A tryptophan on a strand of neurotrophin-4 lay at one side of the binding site, alongside a leucine and a methionine. Elsewhere the site took in a proline-rich loop and a short helix with several hydrophobic side chains. All structures and binding effects described here were computed, and none was measured.

The target sequence was: PRVLFSPSPSPPEHPPLLLMLENGLMEDDSDGDVEGHGDRAADRTTPNTRRGEKSVCESESTWVNNKTTAIDSHGERVTIIPQIQTMTGALKQYFYETRCRRPDGQSGSSRTRGAGARSAAAGVAGASCLGVDKKQWRSECREKQSYVRALSKDAKNKMGWRWIRIDSSCVCVLLSRTNQG

The starting design, a 94-residue minibinder, was: GEEEFFIDEEGMRFLERDLKFAIAFLKIIEKYEDKMSPELRKKFYEFKAEVKRLLLMIENTKDPMEKAILILEILAKFQEFVDKLIEDRERKHQ

Backbone model:
Amino acid sequence: PRVLFSPSPSPPEHPPLLLMLENGLMEDDSDGDVEGHGDRAADRTTPNTRRGEKSVCESESTWVNNKTTAIDSHGERVTIIPQIQTMTGALKQYFYETRCRRPDGQSGSSRTRGAGARSAAAGVAGASCLGVDKKQWRSECREKQSYVRALSKDAKNKMGWRWIRIDSSCVCVLLSRTNQG
Amino acid sequence: GEEEFFIDEEGMRFLERDLKFAIAFLKIIEKYEDKMSPELRKKFYEFKAEVKRLLLMIENTKDPMEKAILILEILAKFQEFVDKLIEDRERKHQ
């Protein structure tokens, strides 16, 4: 999952374990294999899915250790509990978030809906998707959220585990061509 | 008020499912054991011993909240070890 309780004062260096299992990040699917371990060298039959594939939307992922508020599954604002105390010490609550890359390095001020927000570059938040023929399609890179179980307090100060929304991907949305204009 | 932090049945089911996946992943990590550096392999045995200890504590715990916390601690140990495993593999790939 994209939530981790950890005693470490800093977040993990790598994506969540279960995401790595799902996406095969632990498998040796990168080329440039200088020397595979000889025991299984015979399984080097990678499908022809090498890196000729490129994402049409650029994403960035990070472990967030300072999330203070979130929106739960009922649309209500909740306060994130930063850590819990256990018999063996404190466990900090970390969230692994994936969002669209921000244009020009500014974060949080991208015009997610500004009509005049010209995107100089495709493939970033709110911009057209890379590699999409603009004469045939309007497209937009948009963040998608998913729900995770998080330890939080509601507006009544009740602590509990709740589904909250976090950014979990950046996807290309193909929009119909404007036949009216 | 007396607000106690709690875990409901749905939350516990998700934690237990995550634990099952983590334990199954241990079998995959064991297949990678011969590719570990000697230093990492020592840490692997320490990691396995700690997971076994925490699993035993779970068996002896009746309180769902204490059980949830122990599961969270196991999941943290897995993430910590996998970080080390990936780093070790990257050094060997030089």

The binder's opening loop ran beside that tryptophan, the target's W161, and its first and third helices covered the rest of the site. Each trial mutated the running best, initially this design.

Adding F to V at position 21, L to Y at 72 and I to S at 86 was predicted to weaken binding. In the binder's first helix, valine scarcely reached the target's L18, on which phenylalanine had rested. In the third, serine kept the target's H14 but lost M20 and M26, while tyrosine still met its F5. Reduced hydrophobic coverage was a plausible cause, and the mutations were dropped.

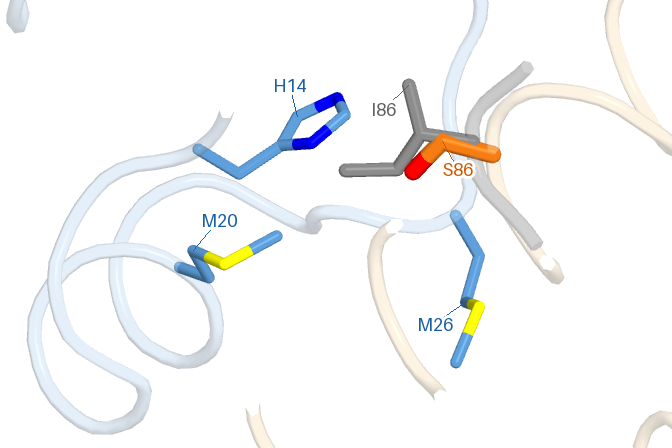
I to S at position 86 is shown near the target's H14, M20 and M26, with the old side chain gray, the new one orange and target residues blue. These views use one predicted model apiece and draw its polar contacts as dashes; the text follows the consensus of the predictions, so the two can differ.

Once K to R at position 35 and R to K at 89 were made, the modelled interaction stayed about the same. Lysine preserved the third helix's salt bridge to the target's D28, suggesting that either positive side chain could serve, and arginine only grazed the target's G32. Neither was kept.

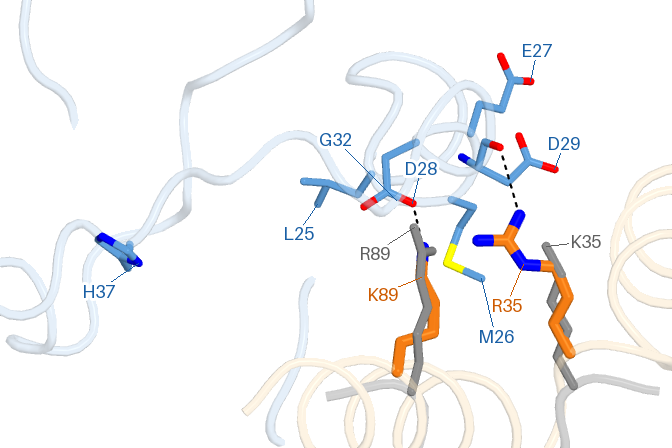
R to K at position 89 and K to R at 35 are shown with the target's L25 through D29, G32 and H37.

The binder with F to L at position 6, E to W at 10 and H to E at 93 was a predicted hit comparable to the running best. Leucine in the opening loop retained the target's M159 but gave up G160 and a backbone hydrogen bond to W161, apparently at little net cost. The other two positions contributed almost no contact. The starting design remained in place.

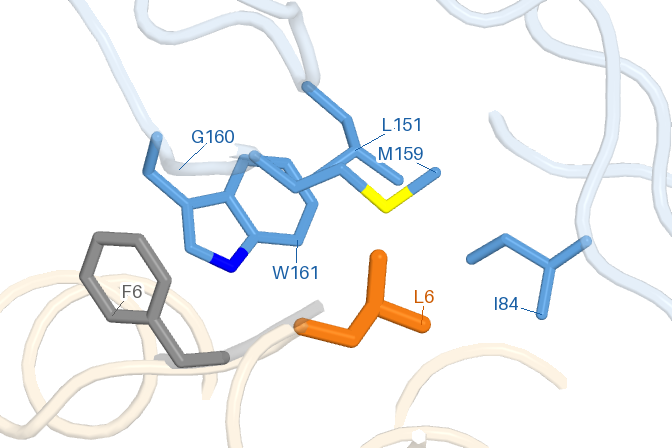
F to L at position 6 is shown with the target's I84, L151 and M159 through W161.

With F to E at position 6 and D to G at 83, the binder was expected to bind more strongly. Both mutations removed contacts: glutamate only brushed the target's W161, and glycine surrendered hydrogen bonds to the backbone of its E13 and H14. The binder's E87, however, now lay against H14 and hydrogen-bonded to it. Removing an acid near the target's acidic E13 may have helped, but neither mutation was tested alone. The pair became part of the running best.

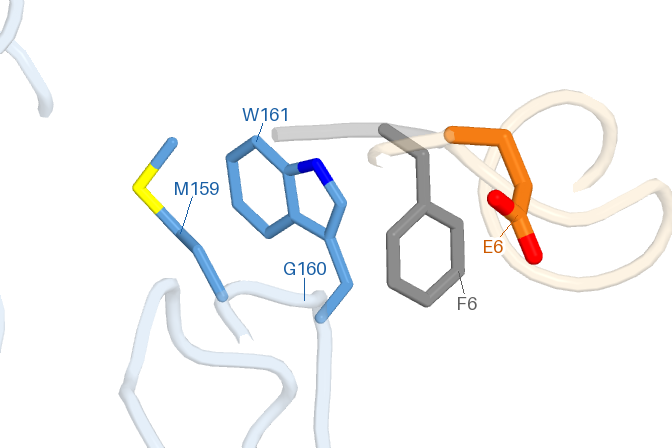
F to E at position 6 is shown beside the target's M159, G160 and W161.

The computed binding call for E to W at position 6, D to E at 8 and G to E at 83 was a large loss. Tryptophan found no steady partner, and lengthening the acid at position 8 broke a salt bridge to the target's R149. Glutamate at 83 bonded to the backbone of the target's E13 and H14, but the binder's E87 no longer rested on H14. The lost bridge or the returning negative charge could have been responsible, and the set was discarded.

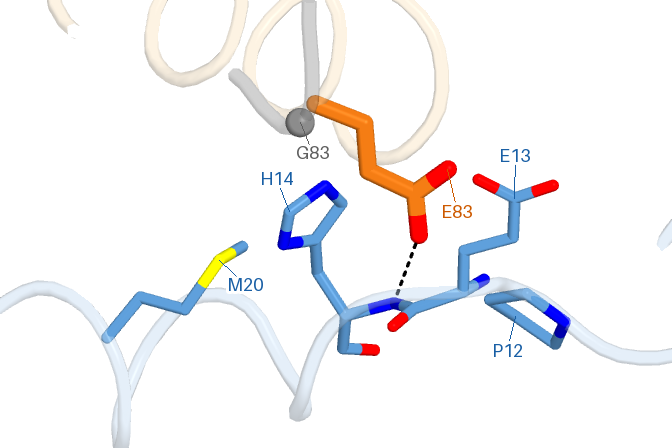
G to E at position 83 is shown with the target's P12, E13, H14 and M20.

Adding E to M at position 73 and H to N at 93 made no appreciable difference to predicted binding. Methionine, in the third helix, traded a hydrogen bond to the target's T88 for glancing contact with T88 and L91, while asparagine gained a hydrogen bond to its D28. These small changes may have offset each other, and neither was retained.

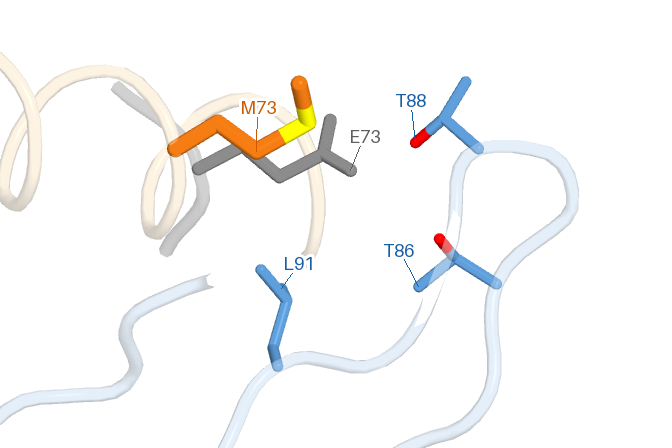
E to M at position 73 is shown near the target's T86, T88 and L91.

Once F to Q at position 5, E to F at 6 and G to Q at 83 were made, the modelled interaction was badly undermined. The polar glutamine at 5 lost the target's L151 and M159, although the restored phenylalanine next to it engaged M159 and W161. Glutamine at 83 reached the target's P12 and H14. Stripping a ring from a hydrophobic patch was one possible explanation, and the running best stood.

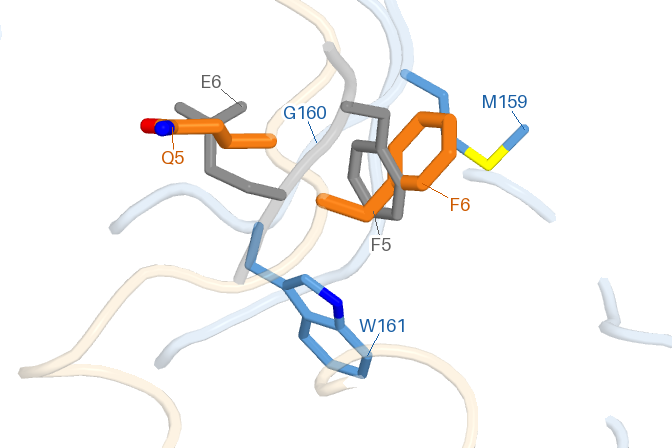
E to F at position 6 and F to Q at 5 are shown with the target's M159 through W161, the old binder superimposed on the new pose.

The binder with I to Y at position 69, G to S at 83 and H to N at 93 was a far weaker predicted hit and was set aside. Tyrosine met the target's I84 and T86, as isoleucine had, serine touched its H14, and asparagine had no partner. The contacts did not explain the loss. Every replacement of G83 had now accompanied a large decline, though always with other mutations.

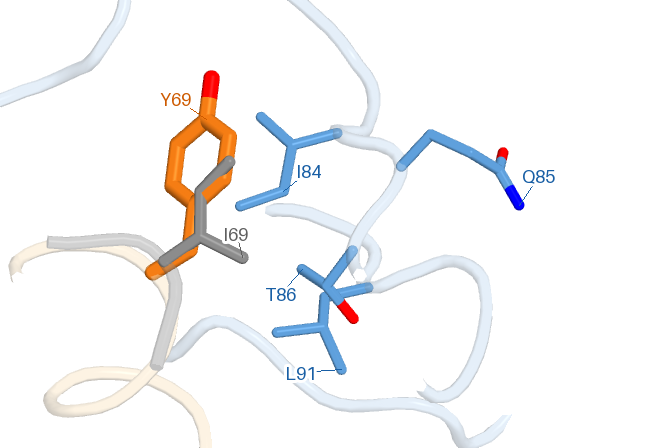
I to Y at position 69 is shown with the target's I84, Q85, T86 and L91.

With D to Y at position 18, Q to K at 79 and R to T at 89, the binder was expected to bind far less strongly. It could not be placed reliably on the target, so its new contacts were unknown. The old glutamine had hydrogen-bonded to the backbone of the target's H14, P15 and L17, and the arginine had paired with D28. Lysine lacks glutamine's amide and threonine carries no charge, so both anchors may have failed. Nothing was carried forward.

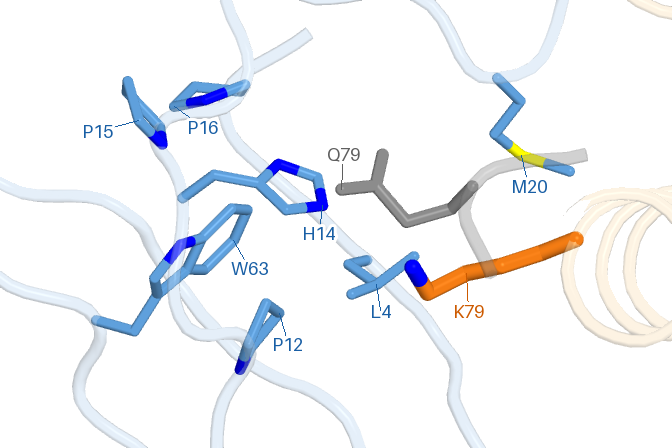
Q to K at position 79 is shown among the target's L4, P12, H14, P15, P16, M20 and W63.

The computed binding call for E to D at position 9 and T to E at 61 was essentially no change. Neither position, one in the first helix and one in a loop, held a steady target contact before or after, which probably explained the tolerance. The running best was unaltered.

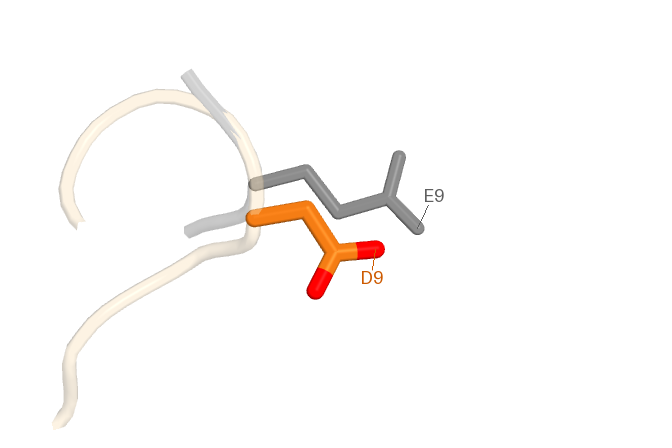
E to D at position 9 is shown, with no target residue near enough to be drawn.

Adding E to V at position 4, D to A at 18 and A to E at 76 was predicted to make binding much weaker. Valine skimmed the target's M159, and alanine lost a faint contact with P1. Glutamate pressed against the target's F5, S6 and P7, where the small alanine had only just reached. Links to the target's R149, W163 and T88 were also lost, so a bulky, charged group may have shifted the helix. The mutations were dropped.

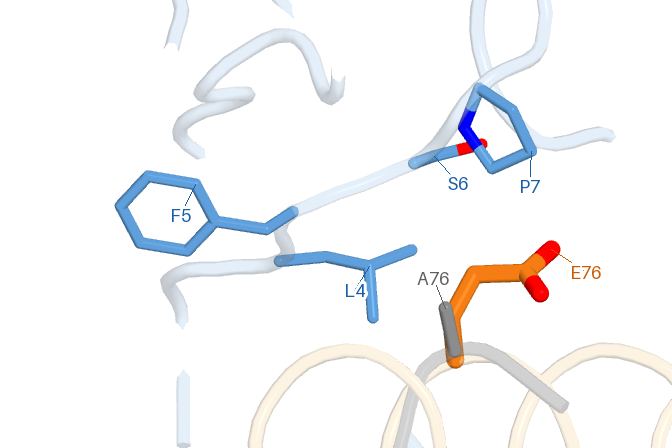
A to E at position 76 is shown against the target's L4 through P7.

Once E to W at position 6, E to M at 73 and Q to H at 79 were made, the modelled interaction was strengthened. Tryptophan settled against the target's I84, L151, M159 and W161, with a backbone hydrogen bond to W161, and methionine lay on T86. Histidine kept backbone bonds to the target's H14 and P15, lost that to L17, and extended its contact to P12, H14, P16 and M20. Its compact ring, both flat and polar, seemed to suit this loop. Tryptophan had made no steady contact here in an earlier trial, so its fit apparently depended on context. All three entered the running best, with no credit assignable to any one.

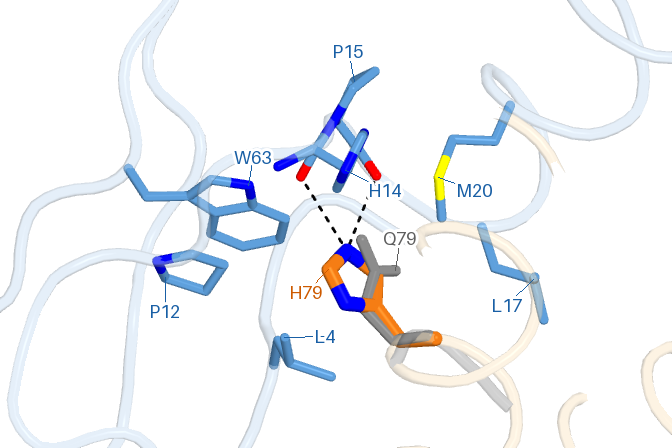
Q to H at position 79 is shown among the target's L4, P12, H14, P15, L17, M20 and W63.

The binder with I to M at position 7, M to Y at 65 and V to A at 82 was a comparable predicted hit. Methionine preserved contact with the target's W161, tyrosine had no partner, and alanine kept M20 while losing L17. Positions 7 and 82 seemed to allow some latitude in nonpolar shape, but the set was not adopted.

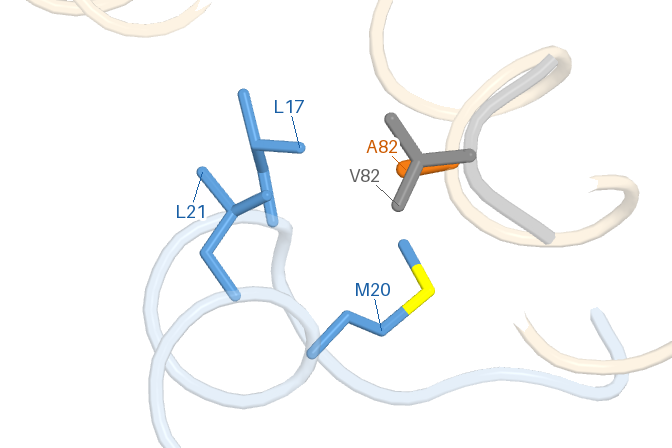
V to A at position 82 is shown with the target's L17, M20 and L21.

With M to L at position 73, H to Y at 79 and R to H at 89, the binder was expected to bind far less strongly. Leucine added the target's L91 to T86, but the longer tyrosine lost P16 and the hydrogen bond to P15. Histidine at 89 forfeited the salt bridge to the target's D28 and the contacts with L25 and the G24 backbone. Two polar anchors had apparently been eroded together, and the running best stayed.

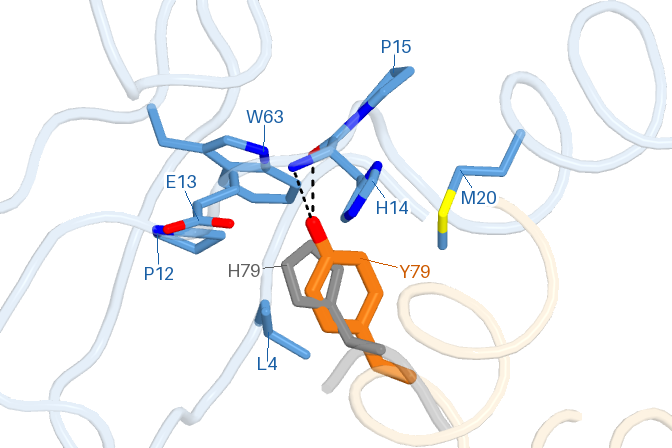
H to Y at position 79 is shown among the target's L4, P12 through P15, M20 and W63.

The computed binding call for W to D at position 6, F to M at 25 and L to Y at 85 was a loss. Aspartate could not cover the hydrophobic patch around the target's W161, and methionine kept its L21 but lost L18. Tyrosine still met the target's L25, though the binder's Y32 no longer did. Losing two aromatic surfaces probably mattered, although an acid at 6 had been acceptable in an earlier design. The set was discarded.

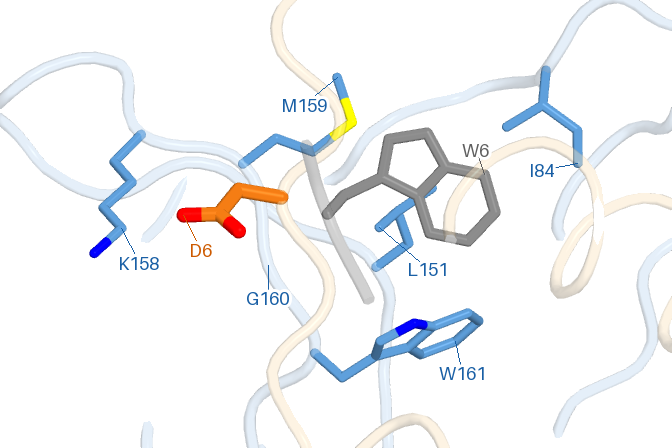
W to D at position 6 is shown with the target's I84, L151 and K158 through W161.

Adding E to K at position 4, L to V at 72 and E to A at 87 was predicted to weaken binding. Lysine lost a hydrogen bond to the target's M159 backbone, alanine let go of H14, and valine still touched the target's F5. The binder's W6 also moved off I84, L151 and W161 toward M159 and G160. These losses seemed to outweigh any relief from removing a charge near the target's E13, and none of the mutations was kept.

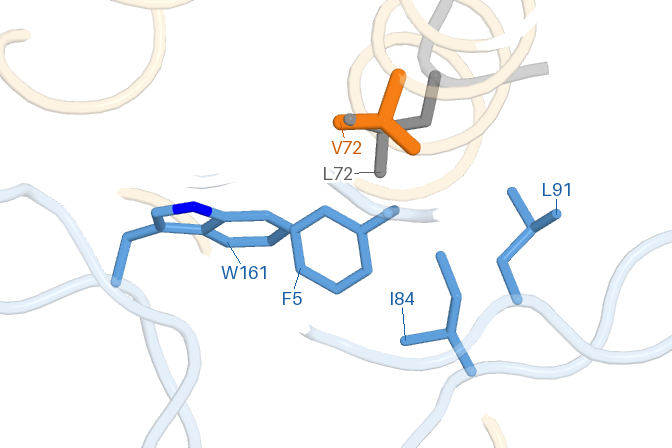
L to V at position 72 is shown with the target's F5, I84, L91 and W161.

Once R to Y at position 89 and E to M at 90 were made, the modelled interaction was undermined. Position 90 had no steady contact in either form, pointing to the arginine as the likelier cause. Uncharged tyrosine only grazed the target's D28 and replaced neither the salt bridge nor the hydrogen bond to G24, and the binder's Y32 lost the target's L25. The pair was dropped.

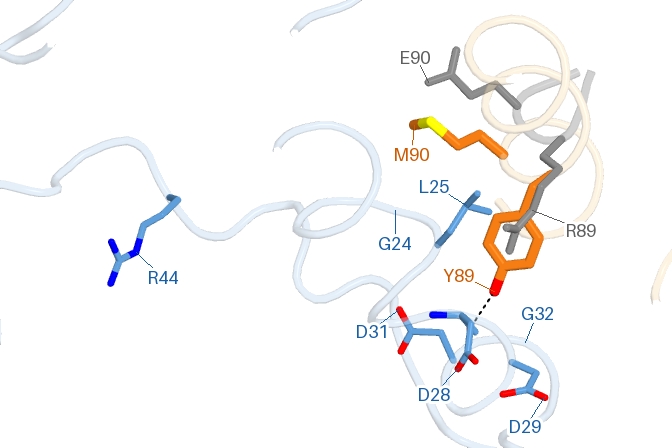
R to Y at position 89 and E to M at 90 are shown with the target's G24, L25, D28, D29, D31, G32 and R44.

The best design overall carried F to W at position 6, E to M at 73, Q to H at 79 and D to G at 83. Its predicted binding was far better than at the start, and its interface was modelled with confidence.

Its sequence was: GEEEFWIDEEGMRFLERDLKFAIAFLKIIEKYEDKMSPELRKKFYEFKAEVKRLLLMIENTKDPMEKAILILMILAKFHEFVGKLIEDRERKHQ

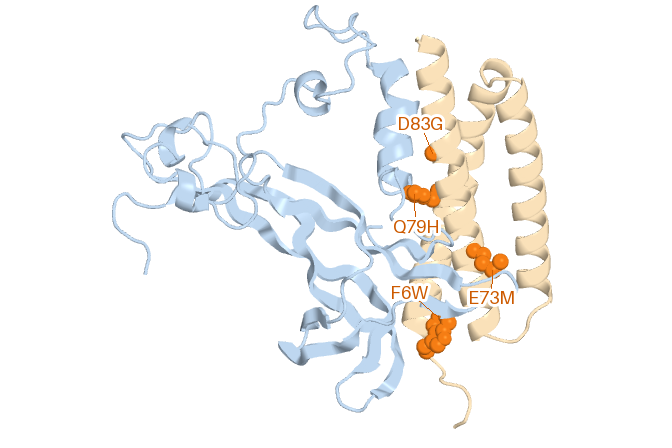
The final complex is shown with the target pale blue, the binder pale orange and the side chains that differ from the start as orange spheres.

The predictions favored a binder that joined hydrophobic coverage to well-placed polar anchors, though the grouped mutations left individual contributions uncertain. In the best design, the binder's W6 and I7 covered the patch around the target's W161, F25 met L18 and L21, L72 met the target's F5, and I69 and M73 lay on T86. The favored anchors were histidine at 79, bonding to the backbone of the proline-rich loop, glutamate at 87 against the target's H14, and a long positive side chain at 89 facing D28. Glycine was preferred at 83 and alanine at 76. The choices to avoid, judging by the weaker predictions, were lysine or tyrosine at 79, an uncharged residue at 89, glutamate at 76, and the loss of hydrophobic bulk at 5, 21, 25 or 86.